Target EOG090X0MWD, from Protostomia: MSAVDQKVEKFETYLNDVLRESLKSHLSEQNKICDEIAEYLKLKNLAEVLQRPDVCTTPLKTKVDLGCNFYVQAEAPDASKLLVSVGFGFFVELTLEEVVTFVDKKVALLKNASAHVNTEIAEIKARIDVMLQGLRELQNISGEIPSEPRFVF

Starting minibinder: GVFMKRFSRVIFGGKEVESIEDISRSPDSDDEVLFEFRDKDGKSLYQTVPKDDARLFYELLSRAMKGKDADLLEALLRILR

Folding the sequences together gives this model.
Amino acid sequence: MSAVDQKVEKFETYLNDVLRESLKSHLSEQNKICDEIAEYLKLKNLAEVLQRPDVCTTPLKTKVDLGCNFYVQAEAPDASKLLVSVGFGFFVELTLEEVVTFVDKKVALLKNASAHVNTEIAEIKARIDVMLQGLRELQNISGEIPSEPRFVF
Amino acid sequence: GVFMKRFSRVIFGGKEVESIEDISRSPDSDDEVLFEFRDKDGKSLYQTVPKDDARLFYELLSRAMKGKDADLLEALLRILR
Repeated sequence: MSAVDQKVEKFETYLNDVLRESLKSHLSEQNKICDEIAEYLKLKNLAEVLQRPDVCTTPLKTKVDLGCNFYVQAEAPDASKLLVSVGFGFFVELTLEEVVTFVDKKVALLKNASAHVNTEIAEIKARIDVMLQGLRELQNISGEIPSEPRFVF
Repeated sequence: GVFMKRFSRVIFGGKEVESIEDISRSPDSDDEVLFEFRDKDGKSLYQTVPKDDARLFYELLSRAMKGKDADLLEALLRILR
């Protein structure tokens, strides 16, 4: 095996075992953030609907459809409140107005986190592209003509 | 007490949380804040929160339980600076 072939094997191993695995991990993290944003936006929509006069005549119990959240309307005699997941395993009773405000703030934080993950994803993809170009150069130097694709995007 | 004020409940692990007892730097990460709570049974609970979320988390929980505590807020702001 030539020295060029040994280099190609090392680069392919790094590409597949390090860069592609890191990309998968970051994409999974981004999907989790996007799912969490969607759950909070559903909660905001519910809170806005419940704030309207004559819309709600019975307590709403939202189960599992909002992900990890179980919501029951607070005591009917004094005010409508929701038990809301605020993260980190904590639930807080919030009025409908407080829910809307909280969701807006939480979604902004989550969008910032998603933007950071997106930047990391773009960097990993750029590294993968550079590695693939480098592998093409090494395979051309060896005189090897690829008869089948080694990598798929 | 003699005059009951309505506060929102805070729940963790199915138990009501009564107070925030301490806010400090996380021993495991410079990017996290460590909160100590006390539940209604008197047990201590600990939770780390990312710095980016810690201010919102504190504001929601402190308002819900017994209002803001200036010493705890000052400790949090020192950590976040």

Everything said here about structures and binding comes from computational prediction, not from measurement.

Design 1 introduced D53I into the starting binder, the initial reference. D53, in the binder's first helix, packed against target F88 and formed a salt bridge with target K106. The mutation was strongly disfavored by the calculation. The model could not place the binder with confidence, so no new contacts could be read. Isoleucine cannot pair with a lysine, which suggested that the lost charge mattered.

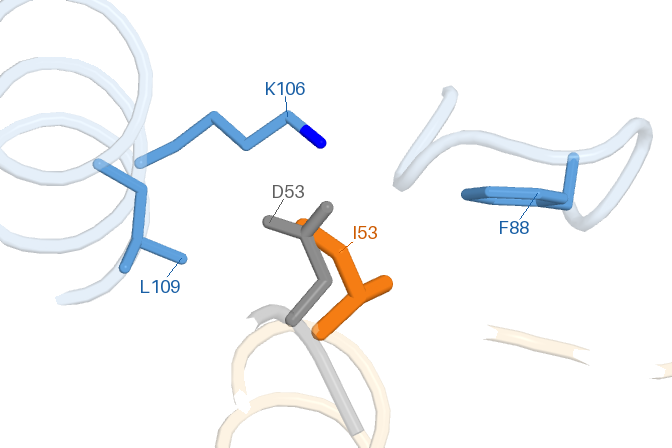
D53I near target F88, K106 and L109, with the old side chain in gray, the new one in orange and target residues in blue. These views use one predicted model apiece and draw its polar contacts as dashes; only those that persist from model to model count as bonds in the text.

Design 2 combined F7R and S8R in the binder's N-terminal loop. F7 had no stable target contact, while S8 lay against target E93 and hydrogen-bonded to its backbone. Predicted affinity rose, and this design became the reference. R7 only grazed E93, whereas R8 packed against it and formed a salt bridge with target E98. Positive charge plausibly suited this acidic patch, though neither mutation was tested alone.

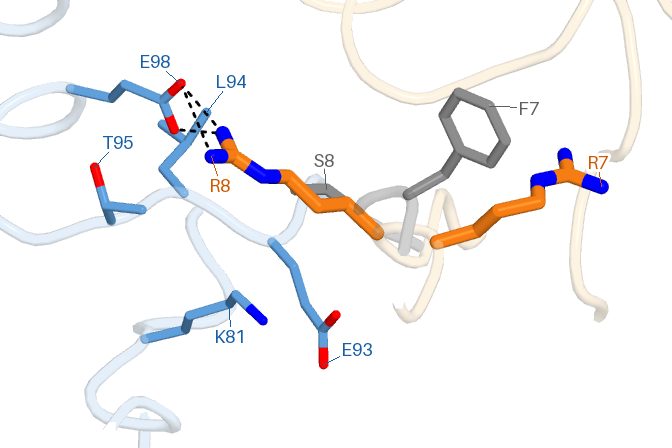
S8R and F7R beside target K81, E93, T95 and E98.

Design 3 paired F12A with L56Q. Binder F12, in the loop, rested on target G89 and F90, and L56, in the first helix, on target F102, K105 and K106. Together the mutations were predicted to weaken binding greatly. A12 kept F90 but lost G89, and Q56 merely brushed the leucine's partners and target L109. Both changes removed nonpolar surface, so either could have been responsible.

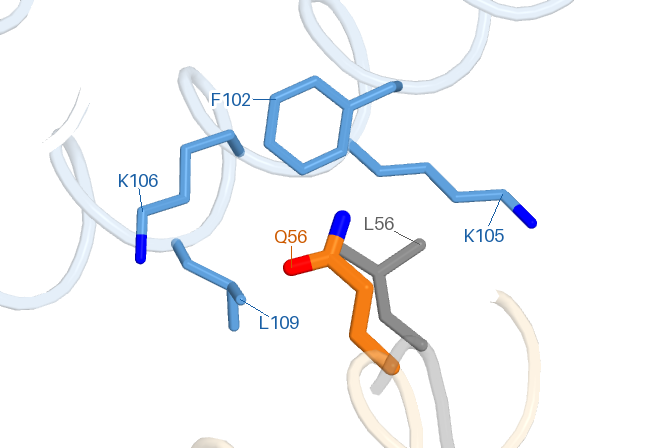
L56Q facing target F102, K105, K106 and L109.

Design 4 made L60I and L61A in the first helix, where L60 touched target V86 and F102, and L61 touched target F90 and V92. Predicted affinity was essentially unchanged, and the reference was kept. I60 retained its partners and added V92, A61 made no lasting contact, and binder R9 lost its salt bridge to target E93. The isoleucine may have offset some of the packing given up next door.

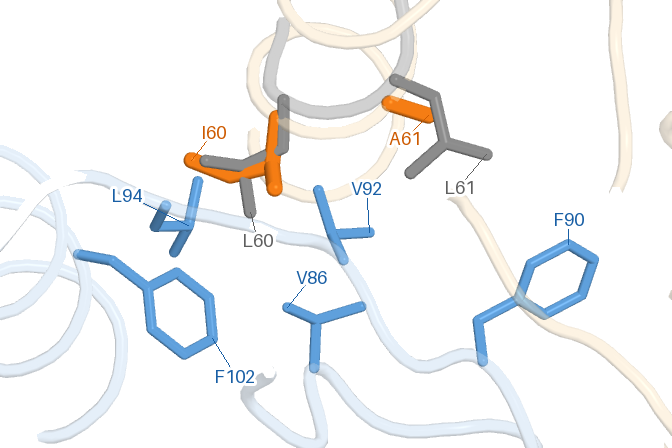
L60I and L61A among target V86, F90, V92, L94 and F102.

Design 5 carried F57W, enlarging a helix residue that packed against target V86, F88 and F90. By the model, it was less likely to bind. W57 reached the same partners, but binder L61 lost target F90 and V92, and the R9 salt bridge disappeared. The larger ring probably disturbed the fit of its neighbors.

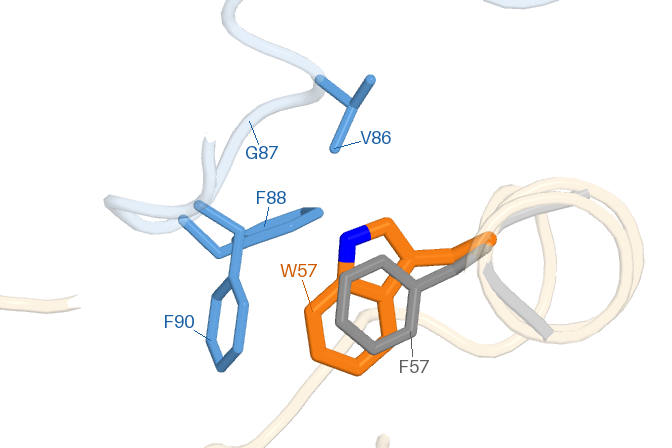
F57W against target V86, G87, F88 and F90.

Design 6 combined R8G with L72V. Binder R8 packed against target E93 and paired with E98, while L72, in the second helix, had no regular target contact. Predicted affinity fell. G8 scarcely reached E93, and V72 stayed off the interface. Glycine may have cost packing and loosened the loop, although an effect of L72V on the binder's fold could not be excluded.

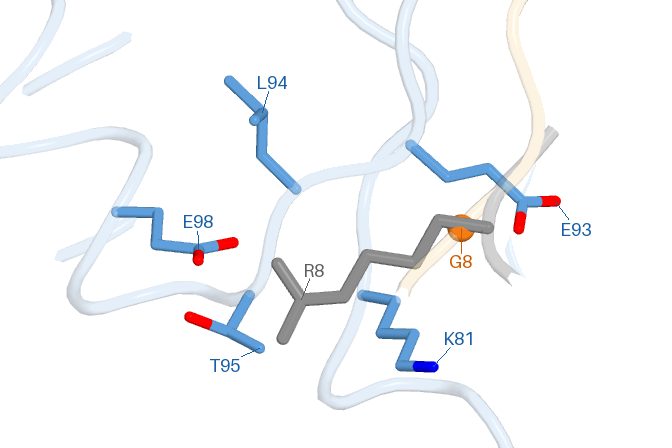
R8G near target K81, E93, T95 and E98.

Design 7 brought together F12L and Q47F. F12 lay on target G89 and F90, and Q47, in the binder's third strand, on target F88 and F90. The calculation heavily disfavored the pair. L12 kept only F90 and F47 only F88, while binder F57 lost target V86 and binder L61 lost target V92. The new side chains apparently fitted the target's aromatic patch less well, despite being hydrophobic.

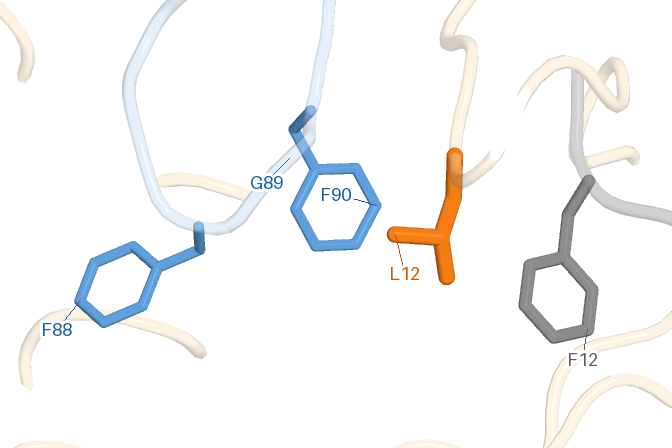
F12L near target F88, G89 and F90, with the old binder overlaid on the new pose.

Design 8 tested F12I with A64N, replacing the ring over target G89 and F90 and a helix alanine that just reached target V92. Predicted affinity decreased. I12 touched only F90, and N64 remained marginal. Binder Q47 gained a hydrogen bond to the target F88 backbone, but binder V10 lost F90 and binder L61 lost V92. Every replacement of F12 had lost G89, hinting that a flat ring best covered this glycine, though each came with a second mutation.

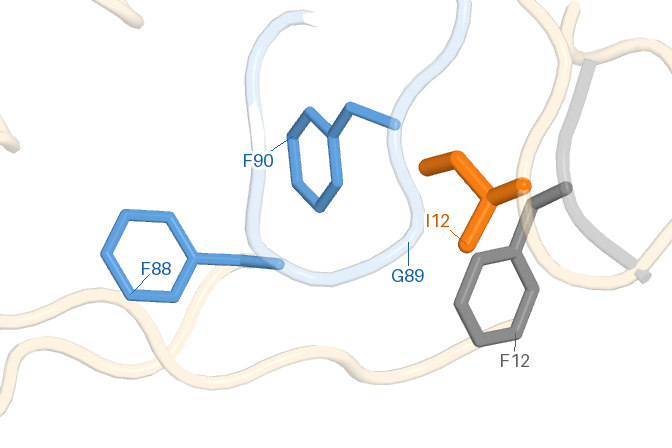
F12I beside target F88, G89 and F90.

Design 9 joined R8N to L61I. R8 contacted target E93 and E98, and L61 contacted target F90 and V92. The combination was predicted to weaken binding. N8 stayed against E93 but exchanged the E98 salt bridge for a hydrogen bond to target K81, and I61 held only F90. Either loss might have contributed, although L61A had been tolerated alongside L60I.

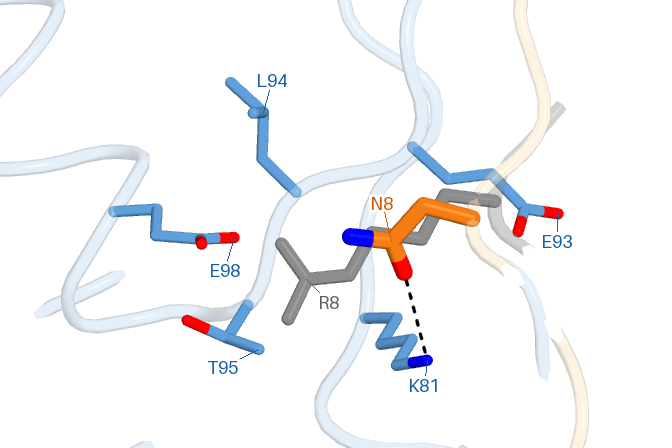
R8N among target K81, E93, T95 and E98.

Design 10 contained R8D and L56A, reversing the charge beside target E93 and E98 and trimming the leucine on target F102, K105 and K106. Predicted affinity fell steeply. D8 formed a salt bridge with target K81 but sat close to both glutamates, and A56 no longer held the target. Binder E59 lost its salt bridge to K105, and binder F57 and L61 lost some packing. Charge repulsion probably compounded the missing helix contact.

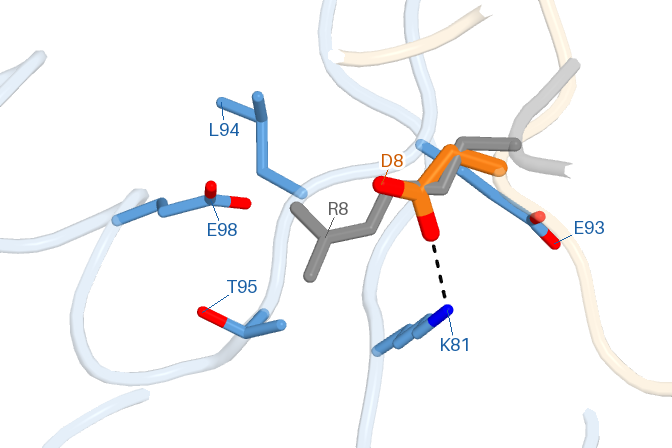
R8D near target K81, E93 and E98.

Design 11 made R8Y and R9K in the loop. R8 paired with target E98, while R9 held target E93 through backbone hydrogen bonds, packing and a salt bridge. The calculation disfavored this design. Y8 packed against target K81, E93 and T95, and K9 kept the hydrogen bonds and packing, but neither formed a salt bridge. Losing both charge pairs at once may have outweighed the tyrosine's wider contact.

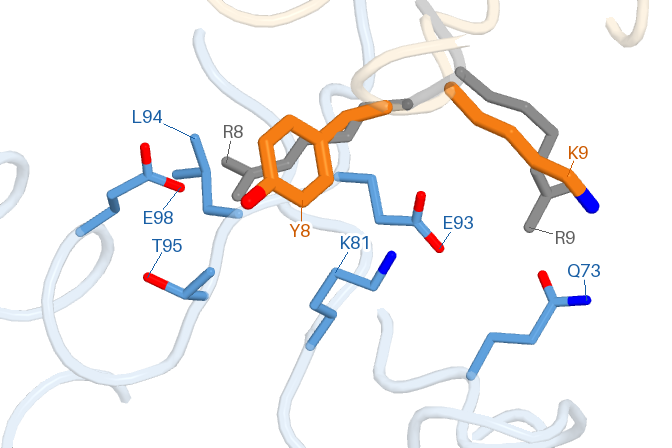
R9K and R8Y beside target Q73, K81, E93, T95 and E98.

Design 12 introduced I11V at a loop residue whose backbone hydrogen-bonded to that of target F91. The model found it about as likely to bind as the reference, which stayed in place. V11 preserved the bond, as expected for a main-chain interaction. The R9 salt bridge was lost, suggesting that it was dispensable by itself.

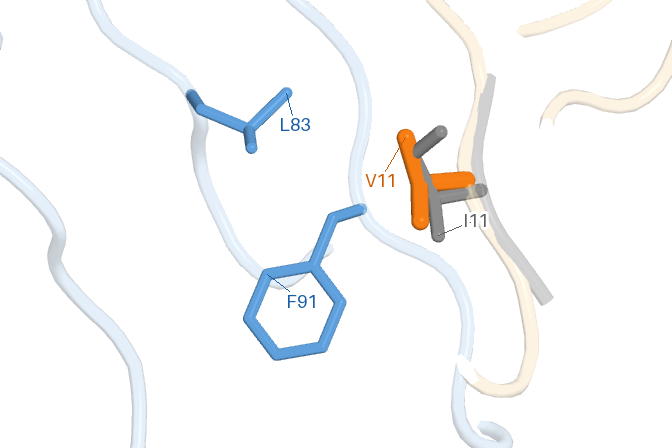
I11V next to target L83 and F91.

Design 13 combined L56E and R63N in the first helix. L56 packed against target F102, K105 and K106, and R63 formed a salt bridge with target E98. Predicted affinity decreased. E56 only skimmed the leucine's partners and paired with neither lysine, while N63 lost its contact. The binder's E59 salt bridge and the F57 contact with target V86 also went. The lysines seemed more useful to position 56 as a packing surface than as charges.

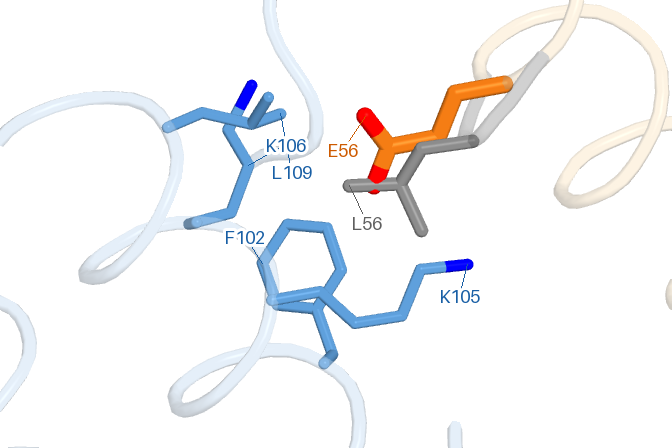
L56E facing target F102, K105, K106 and L109.

Design 14 carried R7L and R9L. R7 lightly touched target E93, to which R9 was tied by both backbone and side chain. This binder was far less likely to bind, by the model. L7 grazed target V92, and L9 lay on target F90, with all its bonds to E93 gone. Binder V10 lost F90, and binder L61 lost F90 and V92. The loop appeared to have slipped out of its backbone pairing with the target strand.

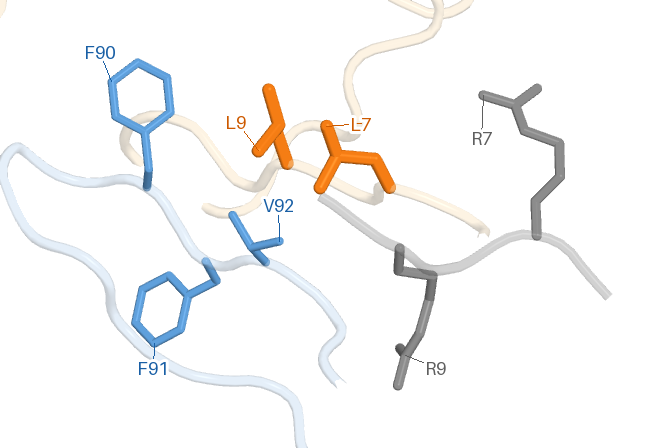
R9L and R7L near target F90, F91 and V92, with the old binder overlaid on the new pose.

Design 15 made Q47R, at the strand position touching target F88 and F90. The calculation showed no real preference, so the mutation was not carried forward. R47 packed against F90 and hydrogen-bonded to the F88 backbone. A long, flexible side chain with a polar tip could apparently stand in for glutamine.

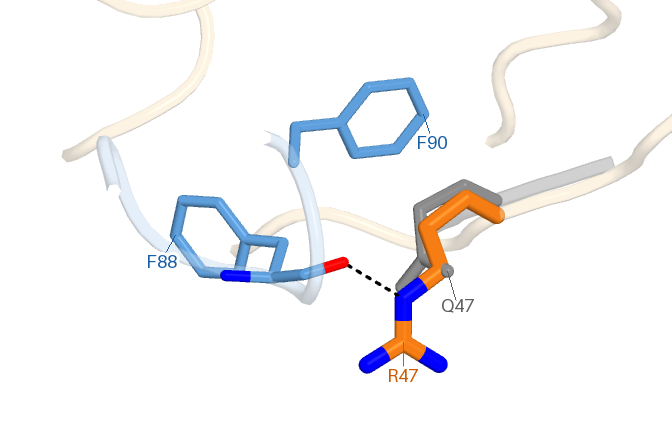
Q47R against target F88 and F90.

Design 16 paired R8A with R63K. Both arginines formed salt bridges with target E98, and R8 also packed against target E93. Predicted affinity held about level, and the reference remained. A8 still touched E93, and K63 maintained the pairing with E98. The salt bridge from position 8 therefore seemed optional here, cautioning against blaming earlier declines on its loss alone.

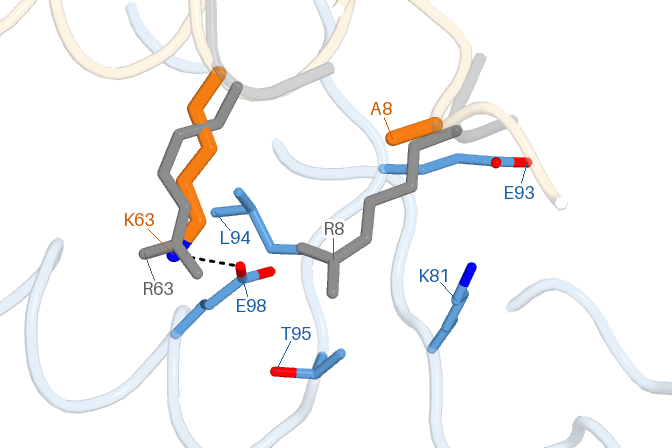
R8A and R63K near target K81, E93, T95 and E98.

Design 17 tested R8Y with L61F, replacing the arginine on target E93 and E98 and the leucine on target F90 and V92. The model predicted weaker binding. Y8 packed against target K81, E93, T95 and E98 and hydrogen-bonded to E98, but F61 made no consistent contact. The ring may have fitted the leucine's space poorly, though the tyrosine could have shared the blame.

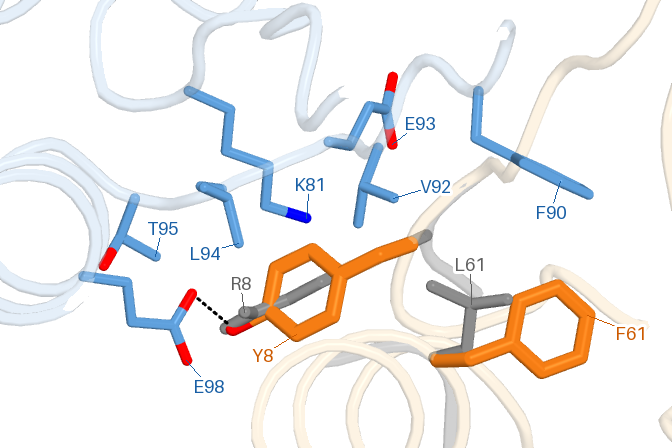
R8Y and L61F with target K81, F90, V92, E93, T95 and E98.

Design 18 combined I11E and L56G. I11 bonded to target F91 through its backbone, and L56 covered target F102, K105 and K106. Predicted affinity fell. E11 kept the backbone bond, packed against target L83 and formed a salt bridge with target K63, and binder V17 and Q47 gained contacts. However, G56 lost its hold, the binder's R9 and E59 salt bridges broke, and binder F57 left target V86. Glycine probably both removed packing and destabilized the helix.

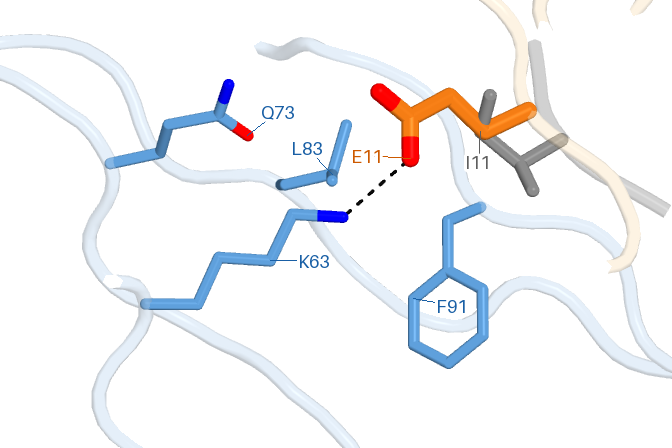
I11E near target K63, Q73, L83 and F91.

Design 19 introduced L60V, shortening the helix residue that touched target V86 and F102. Predicted affinity increased, making this the new reference. V60 kept both partners and added target L94, although binder F57 lost V86. The smaller side chain may have let the helix settle more closely into this hydrophobic patch.

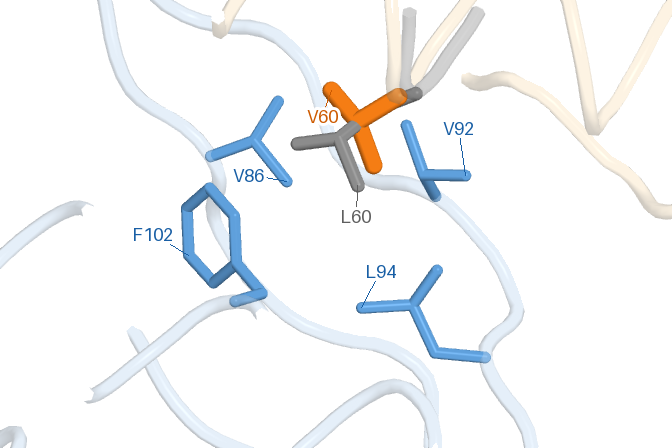
L60V among target V86, V92, L94 and F102.

Design 19 was the best overall, carrying F7R, S8R and L60V. It was favored over the starting binder by the calculation, and its interface was modelled with confidence.

Final sequence: GVFMKRRRRVIFGGKEVESIEDISRSPDSDDEVLFEFRDKDGKSLYQTVPKDDARLFYEVLSRAMKGKDADLLEALLRILR

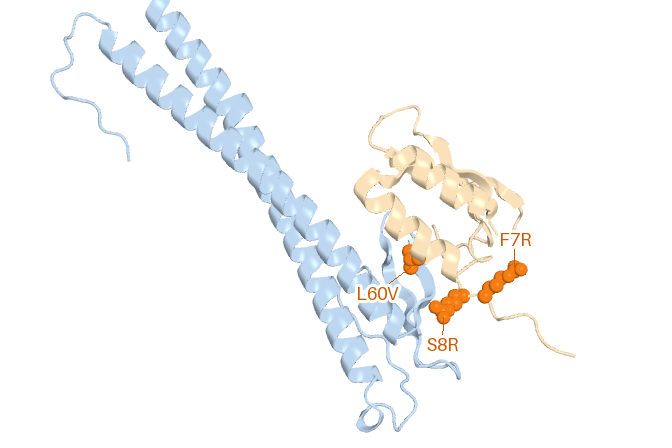
The whole final complex, with the target in pale blue, the binder in pale orange and side chains that differ from the start as orange spheres.

Overall, the predictions favored a binder that covered the target's hydrophobic surface around V86, F88, F90, V92 and F102 with closely fitted side chains. On the binder, that meant phenylalanine at 12 and 57, leucine at 56, a compact valine at 60, and V10 and L61 against target F90 and V92. They also favored backbone pairing of binder R9 and I11 with target E93 and F91, an acidic residue at binder 53 facing target K106, and arginines in the loop near target E93 and E98. Valine at binder 11, arginine at 47, and alanine at 8 together with lysine at 63 were tolerated.

The clearest things to avoid, by the model, were isoleucine at binder 53 and tryptophan at 57. Evidence from paired mutations also argued against small or polar residues at 56, nonaromatic residues at 12, negative charge at 8, and leucines at 7 and 9.